Minibinder design against small ribosomal subunit protein bS6

The target was small ribosomal subunit protein bS6 from Nitrospirota.

Target sequence: MNGYETIFIVKPSLSDEEVAKITEKIKGVIQKAGGEVVVTENWGKKKLAYEVRKEKKGTYLIAHFKGTGTTVSELERSYRLDESIIKFITIKIEDEQLGKTLPARDEKPVSSFRDRESVGGR

Starting binder sequence: EEEEEEEEKSIKELILKAFKKLLKKFKGEKKEAIKKFMEEQGLSDSENKKYFSVNDLDEDELSKYIPDKSLRKEVKAFIKNVKKKVKKKFLQ

The two are predicted to dock like this:
């Protein structure tokens, strides 16, 4: 079993409820593939490095989990099948980093939960 | 799907470029061991790796290809730094 950090970006138009659903789906994929979710975090909407599927922003979701290469393969396969997930990356991390959702460092404690889909409303 | 494919190719190209620079530091058996590791991880012009994931580069597999402990530590540290740079680019 290895530690992994996965970061997936979803369409900014998704509501809080839709984001929670996707997060639970991803946790389920990890568990079904023999993994164990350690922590999840929502970093909110951020500007993308470049436009993806006509989106200039995305909601960044982070998870740390224990698993194997098979866990990662199944996870990334699920990412590719989900229309709401526009970009992703999964990286093996050391046990010492597991559960420590690397401080965003520049994530000042602002009211990030207010700045979301209240703009989109759908 | 096409954009995701291009991004993954770009990541593969970044990693491959970094490894080519690493190879310049070594000669003989050390260089060949690193090259063999690269080939086995899919860091080549192979079309078989249509979707190269950063996780395909597995530093825990180094002992299978690089018996020299000192070299393994050096390459492992290098791989970790490369993955850190790739993550930083992904987040920017």
């Amino acid at each position: 079993m290895n530690g992994y950090e996965t970061i997936f970006i979803v369409k900014p138009s998704l509501s809080d409820e839709e984001v929670a659903k996707i997060t639970e789906k991803i946790k389920g994929v990890i568990q079904k593939a023999g993994g164990e979710v350690v922590v999840t975090e929502n970093w909110g909407k951020k500007k993308l490095a470049y436009e993806v599927r006509k989106e200039k922003k995305g909601t960044y979701l982070i998870a740390h989990f224990k698993g194997t290469g098979t866990t990662v393969s199944e996870l990334e396969r699920s990412y590719r099948l989900d229309e709401s997930i526009i970009k992703f990356i999964t990286i093996k991390i050391e046990d010492e980093q597991l559960g420590k959702t690397l401080p965003a460092r520049d994530e000042k404690p602002v009211s990030s939960f207010r700045d979301r889909e209240s703009v989109g409303g759908r | 799907e096409e954009e995701e494919e291009e991004e993954e190719k770009s990541i593969k190209e970044l990693i491959l470029k970094a490894f080519k620079k690493l190879l310049k530091k070594f000669k003989g058996e050390k260089k060949e061991a690193i090259k063999k590791f690269m080939e086995e991880q899919g860091l080549s012009d192979s079309e078989n790796k249509k979707y190269f994931s950063v996780n395909d580069l597995d530093e825990d597999e180094l002992s299978k290809y690089i018996p020299d402990k000192s070299l393994r530590k050096e390459v492992k540290a290098f791989i970790k730094n490369v993955k850190k740079k790739v993550k930083k680019k992904f987040l920017q």

All structures and binding effects described here were computed, and none was measured.

Round 1 tested S53→R in a binder loop, and predicted affinity stayed about the same. The serine had hydrogen-bonded to E76 on a target helix, whereas the arginine only grazed that residue. Despite the opposite charges, no salt bridge formed, and the starting design remained the parent.

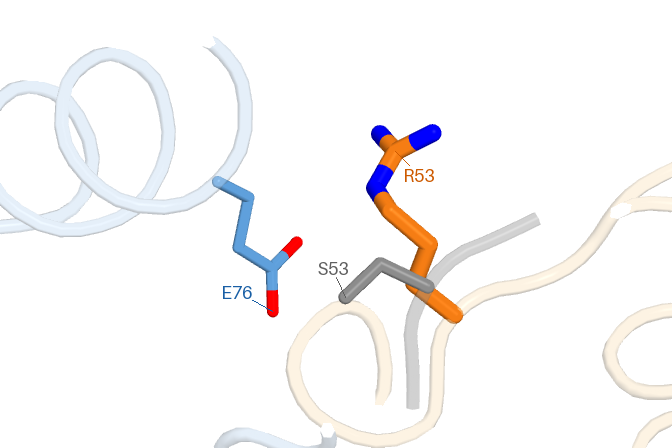
S53→R near target E76, with the old side chain in gray, the new one in orange and target residues in blue. Only one of the repeated predictions is pictured each time, with dashes for its possible hydrogen bonds; the description keeps to bonds found in a majority of the models.

In round 2, N55→S in the same loop strengthened predicted binding. The serine kept the asparagine's contacts with target Y4 and V72 and also settled against target T90, forming a backbone-to-backbone hydrogen bond with it. The smaller side chain probably let the loop approach the target strand closely enough to pair with it. This variant became the parent.

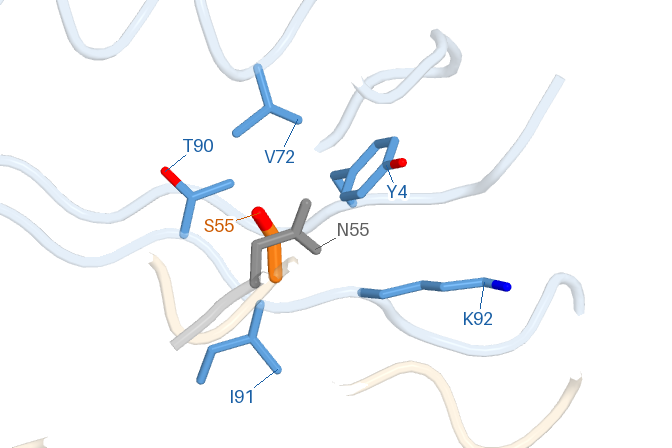
N55→S with target Y4, V72, T90, I91 and K92.

Round 3 combined Y51→L/K83→R, and predicted affinity decreased. Loop residue Y51 had rested against target R80, a contact the leucine did not keep. In the binder's fourth helix, R83 still touched target I91 but brought its positive charge close to target K92. Binder S55 also lost its backbone bond to T90. Charge repulsion and a loosened loop may both have contributed, and the pair was dropped.

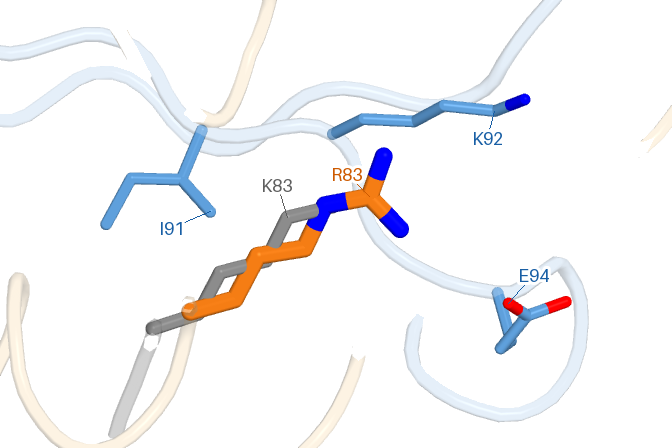
K83→R with target I91, K92 and E94.

With L16→F/K49→A/K76→R in round 4, predicted binding hardly changed. Binder positions 16 and 49 had no lasting contact with the target before or after. R76, in the fourth helix, turned a marginal contact with target E94 into a salt bridge, while several contacts elsewhere disappeared, including that of binder Y51 with target R80. The parent was retained.

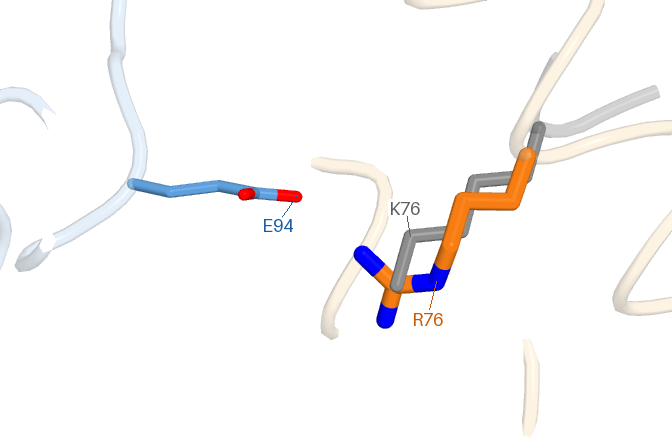
K76→R with target E94.

Round 5 introduced E4→M/Y51→L/D58→N/K87→F, and predicted binding was much weaker. The variant could not be placed reliably on the target, so its contacts were unknown. In the parent, binder E4, D58 and K87 had formed salt bridges with target R53, K92 and E5, respectively. Removing all those charges was a plausible cause, though no one mutation could be singled out. The set was discarded.

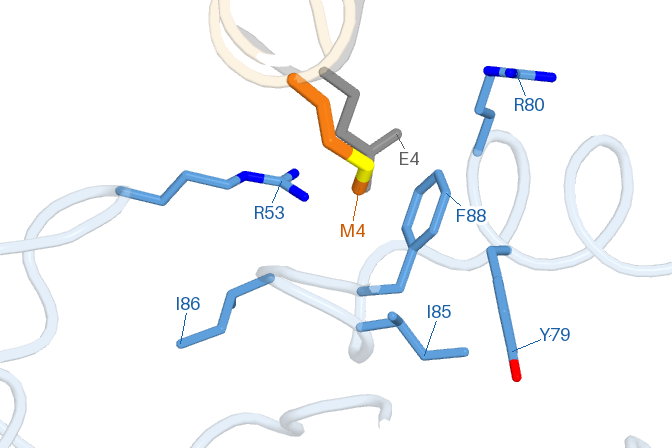
E4→M with target R53, Y79, R80, I85, I86 and F88.

Round 6, K76→R/K85→E, left predicted affinity essentially level. Neither new side chain in the fourth helix engaged the target. The bridge from R76 to target E94 seen in round 4 did not recur, suggesting that it was not a dependable interaction. The parent stayed the same.

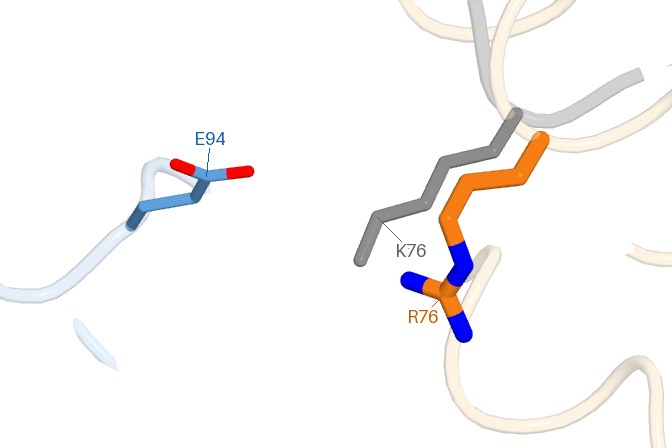
K76→R beside target E94.

For E8→R/D56→Q/D60→K/V75→L in round 7, predicted affinity increased. Binder position 60, in the third helix, exchanged a salt bridge with target K92 for a hydrogen bond to target N2. Q56 brushed K92, while R8 and L75 made no persistent target contact. Elsewhere, binder E4 gained a salt bridge with target R80 and a contact with F88, and binder K80 lay against target E94. The benefit may have come from this rearrangement, but could not be assigned to one mutation. All four were carried forward.

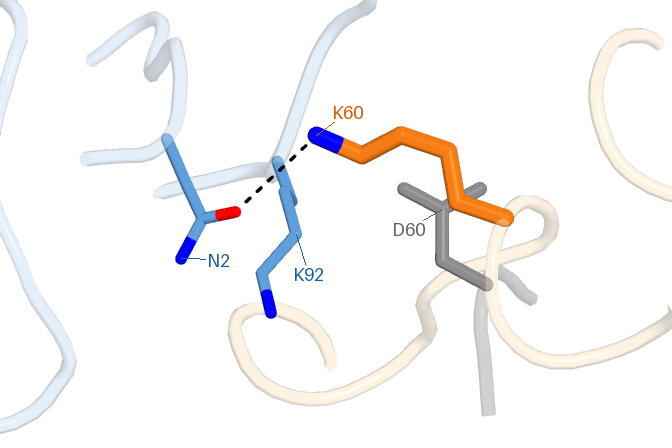
D60→K with target N2 and K92.

Round 8 tried D58→E/K60→I/K80→R, with no appreciable change in predicted binding. E58 traded the aspartate's salt bridge with target K92 for a backbone hydrogen bond to that residue. R80 preserved the lysine's salt bridge with target E94, and I60 lost the bond to target N2, which therefore seemed dispensable. The round 7 design remained the parent.

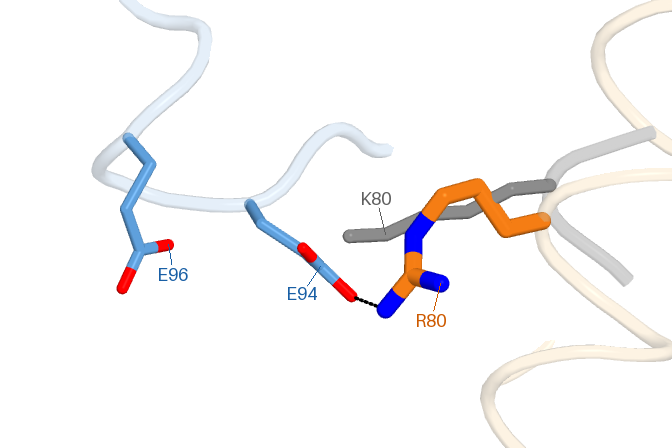
K80→R with target E94 and E96.

Predicted affinity fell sharply with V54→Y/K83→W/V86→I in round 9. Loop residue V54 had sat against target I89 and I91. The tyrosine kept I89 and hydrogen-bonded to the T90 backbone, but lost I91. W83 lay against I91 and K92 without the lysine's hydrogen bond to the K92 backbone, and I86 made only light contact. The bond from binder S55 to T90 and the bridge from binder E4 to target R80 both vanished. The bulky aromatic rings may have disturbed the fit along the strand, and the mutations were not kept.

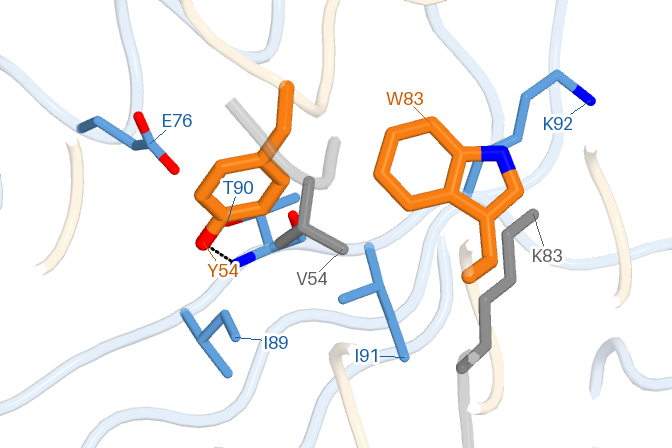
V54→Y/K83→W with target E76, I89, T90, I91 and K92.

Round 10 made the single mutation K88→R, and predicted affinity was effectively unchanged. This fourth-helix position kept its positive charge and had no sustained target contact with either side chain. The parent was left as it was.

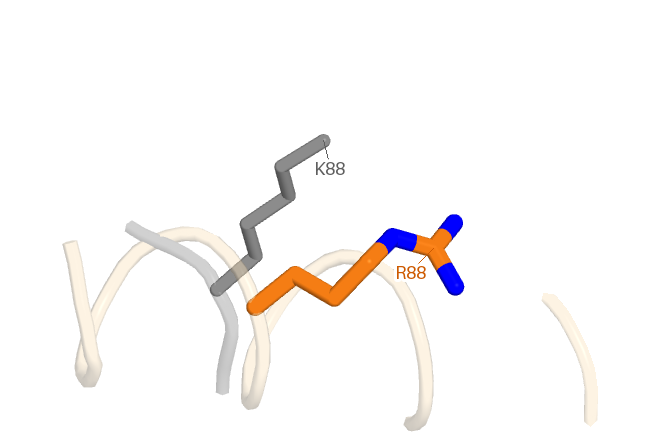
K88→R, with no target residue close enough to be drawn.

Round 11 brought E1→W/E7→Q/S55→Y/F90→I, which weakened predicted binding greatly. W1 gained a contact with target R80, while Q7 lost the glutamate's salt bridge with target K87. Y55 touched target Y4, V72 and T90 but lacked the backbone pairing made by serine. Near the end of the fourth helix, F90 had covered target I7, I9, K87, F88 and I89. The smaller isoleucine held only K87 and I89, although it added a backbone hydrogen bond to K87. Lost strand pairing and reduced hydrophobic coverage were both likely costs, and the variant was set aside.

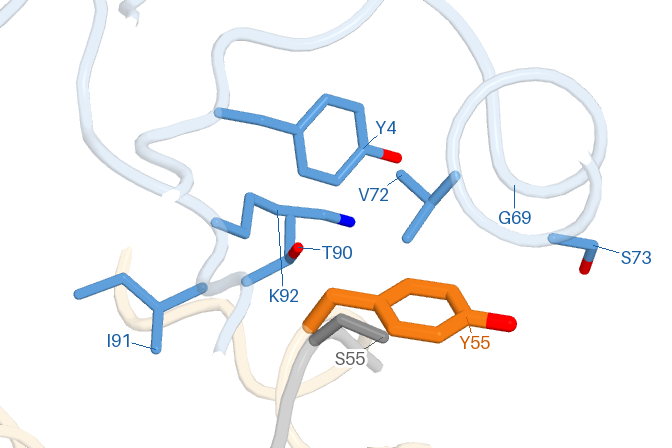
S55→Y with target Y4, G69, V72, S73, T90, I91 and K92.

After K87→R/K88→R in round 12, predicted binding was stronger. Binder R87 kept the lysine's salt bridge with target E5, added one with E107 and hydrogen-bonded to the backbone of L102. Arginine's long side chain and broad charged tip can serve several acceptors at once. R88 touched target A104. Since K88→R alone had made no difference, position 87 was the likelier source of the gain, though a joint effect remained possible. Both mutations entered the parent.

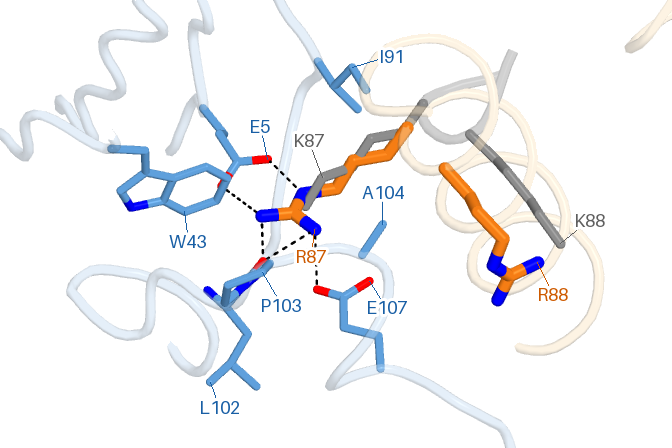
K87→R/K88→R with target E5, W43, I91, L102, P103, A104 and E107.

In round 13, F90→L/L91→K caused a large decrease in predicted affinity. No dependable bound arrangement emerged. In the parent, binder L91 had nestled among target I7, W43, Y60 and A104, next to the patch covered by F90. Shrinking the phenylalanine and putting a charge into this largely nonpolar site probably undermined the hydrophobic center of the interface. Neither mutation was adopted.

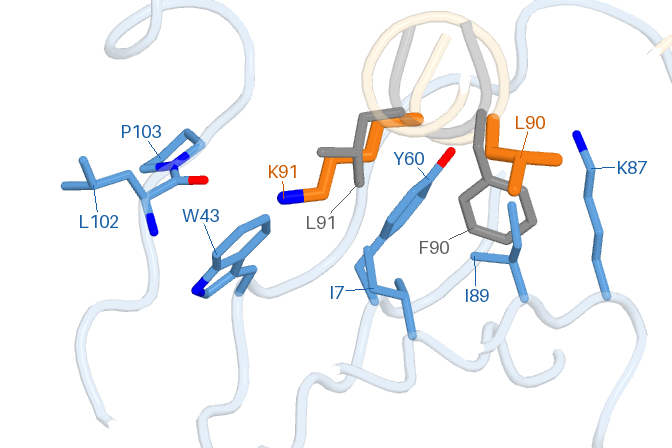
F90→L/L91→K laid onto the parent's pose, with target I7, W43, Y60, K87, I89, L102 and P103.

E7→D/R87→N followed in round 14 and gave far weaker predicted binding. The binder's position on the target became uncertain. In the parent, first-helix residue E7 had hydrogen-bonded to target Y50 and formed a salt bridge with target K87, and the shorter aspartate may not have reached them. Asparagine at binder position 87 had neither the charge nor the length to reproduce the arginine's links to target E5, E107 and L102. The parent was kept.

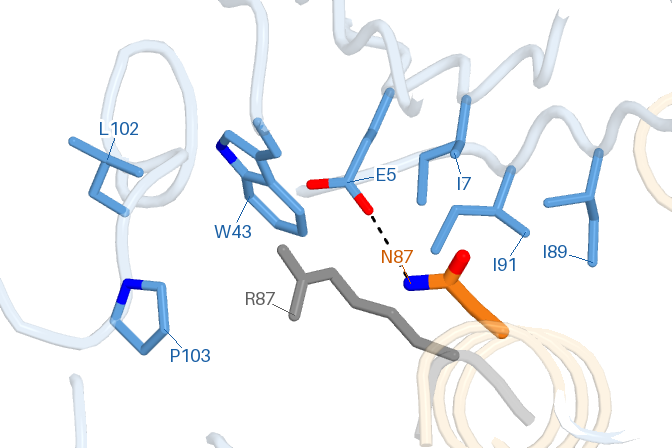
R87→N with target E5, I7, W43, I89, I91, L102 and P103.

Round 15 paired D58→E/L91→Y, and predicted affinity dropped steeply. Here too, the bound complex could not be modelled with confidence. D58→E had been tolerated in round 8, so suspicion fell mainly on the tyrosine, which may have been too large or polar for the leucine's site among target I7, W43 and Y60. The pair was rejected.

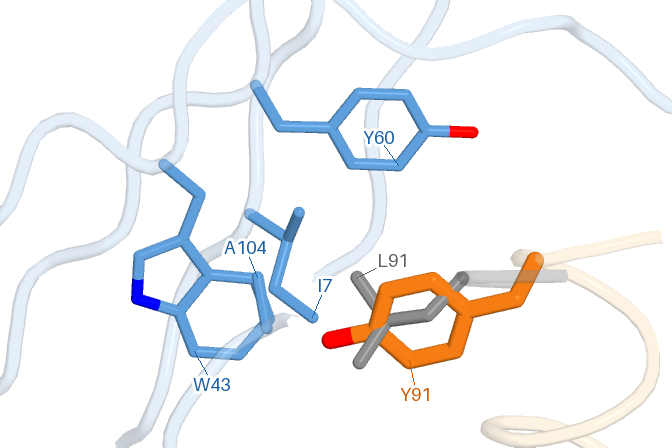
L91→Y with target I7, W43, Y60 and A104.

Round 16 tested E7→M/K21→E/V54→I and raised predicted affinity. I54 contacted both target I89 and I91, whereas the valine in this parent reached only I89. M7 gave up the glutamate's bonds to target Y50 and K87, suggesting that they were not essential, and E21 stayed out of the interface. Binder E4 also came close to the like-charged target E76. Better hydrophobic packing at position 54 was the most plausible benefit, though it was not tested alone. All three mutations were kept.

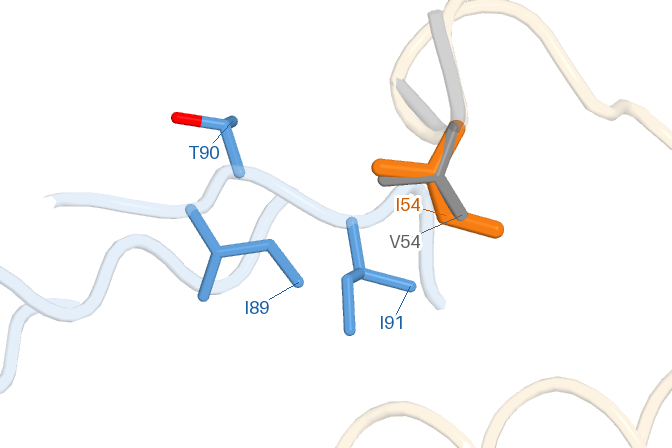
V54→I with target I89, T90 and I91.

The round 16 design was the best overall, with a confidently modelled interface and much stronger predicted binding than the start. It carried E7→M/E8→R/K21→E/V54→I/N55→S/D56→Q/D60→K/V75→L/K87→R/K88→R.

Final binder sequence: EEEEEEMRKSIKELILKAFKELLKKFKGEKKEAIKKFMEEQGLSDSENKKYFSISQLDEKELSKYIPDKSLRKELKAFIKNVKKKVRRKFLQ

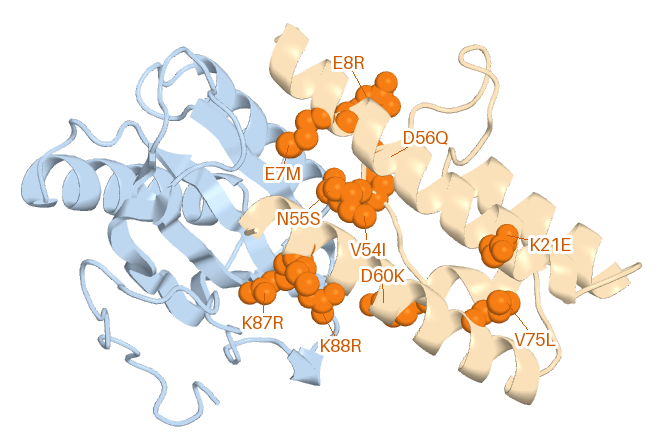
The final complex, with the target in pale blue, the binder in pale orange and side chains that differ from the start as orange spheres.

Overall, the predictions favored a binder that covered the target's exposed strands with closely fitted hydrophobic side chains: phenylalanine at binder position 90 over target I7, I9, F88 and I89, leucine at 91 against I7, W43 and Y60, and a branched aliphatic residue such as isoleucine at 54 against I89 and I91. They also favored a small serine at 55, allowing backbone pairing with target T90, and arginine at 87 to reach target E5 and the L102 backbone. Around this center, binder E4, D58 and K80 complemented the charges of target R80, K92 and E94, while binder K83 bonded to the K92 backbone.

The changes to avoid, inferred from rounds with several mutations, were aromatic bulk at binder positions 54 and 55, larger residues at 83, a smaller residue at 90, a charged or larger one at 91, and loss of the positive charge at 87. Every variant that visibly lost the backbone bond to target T90 had weaker predicted binding.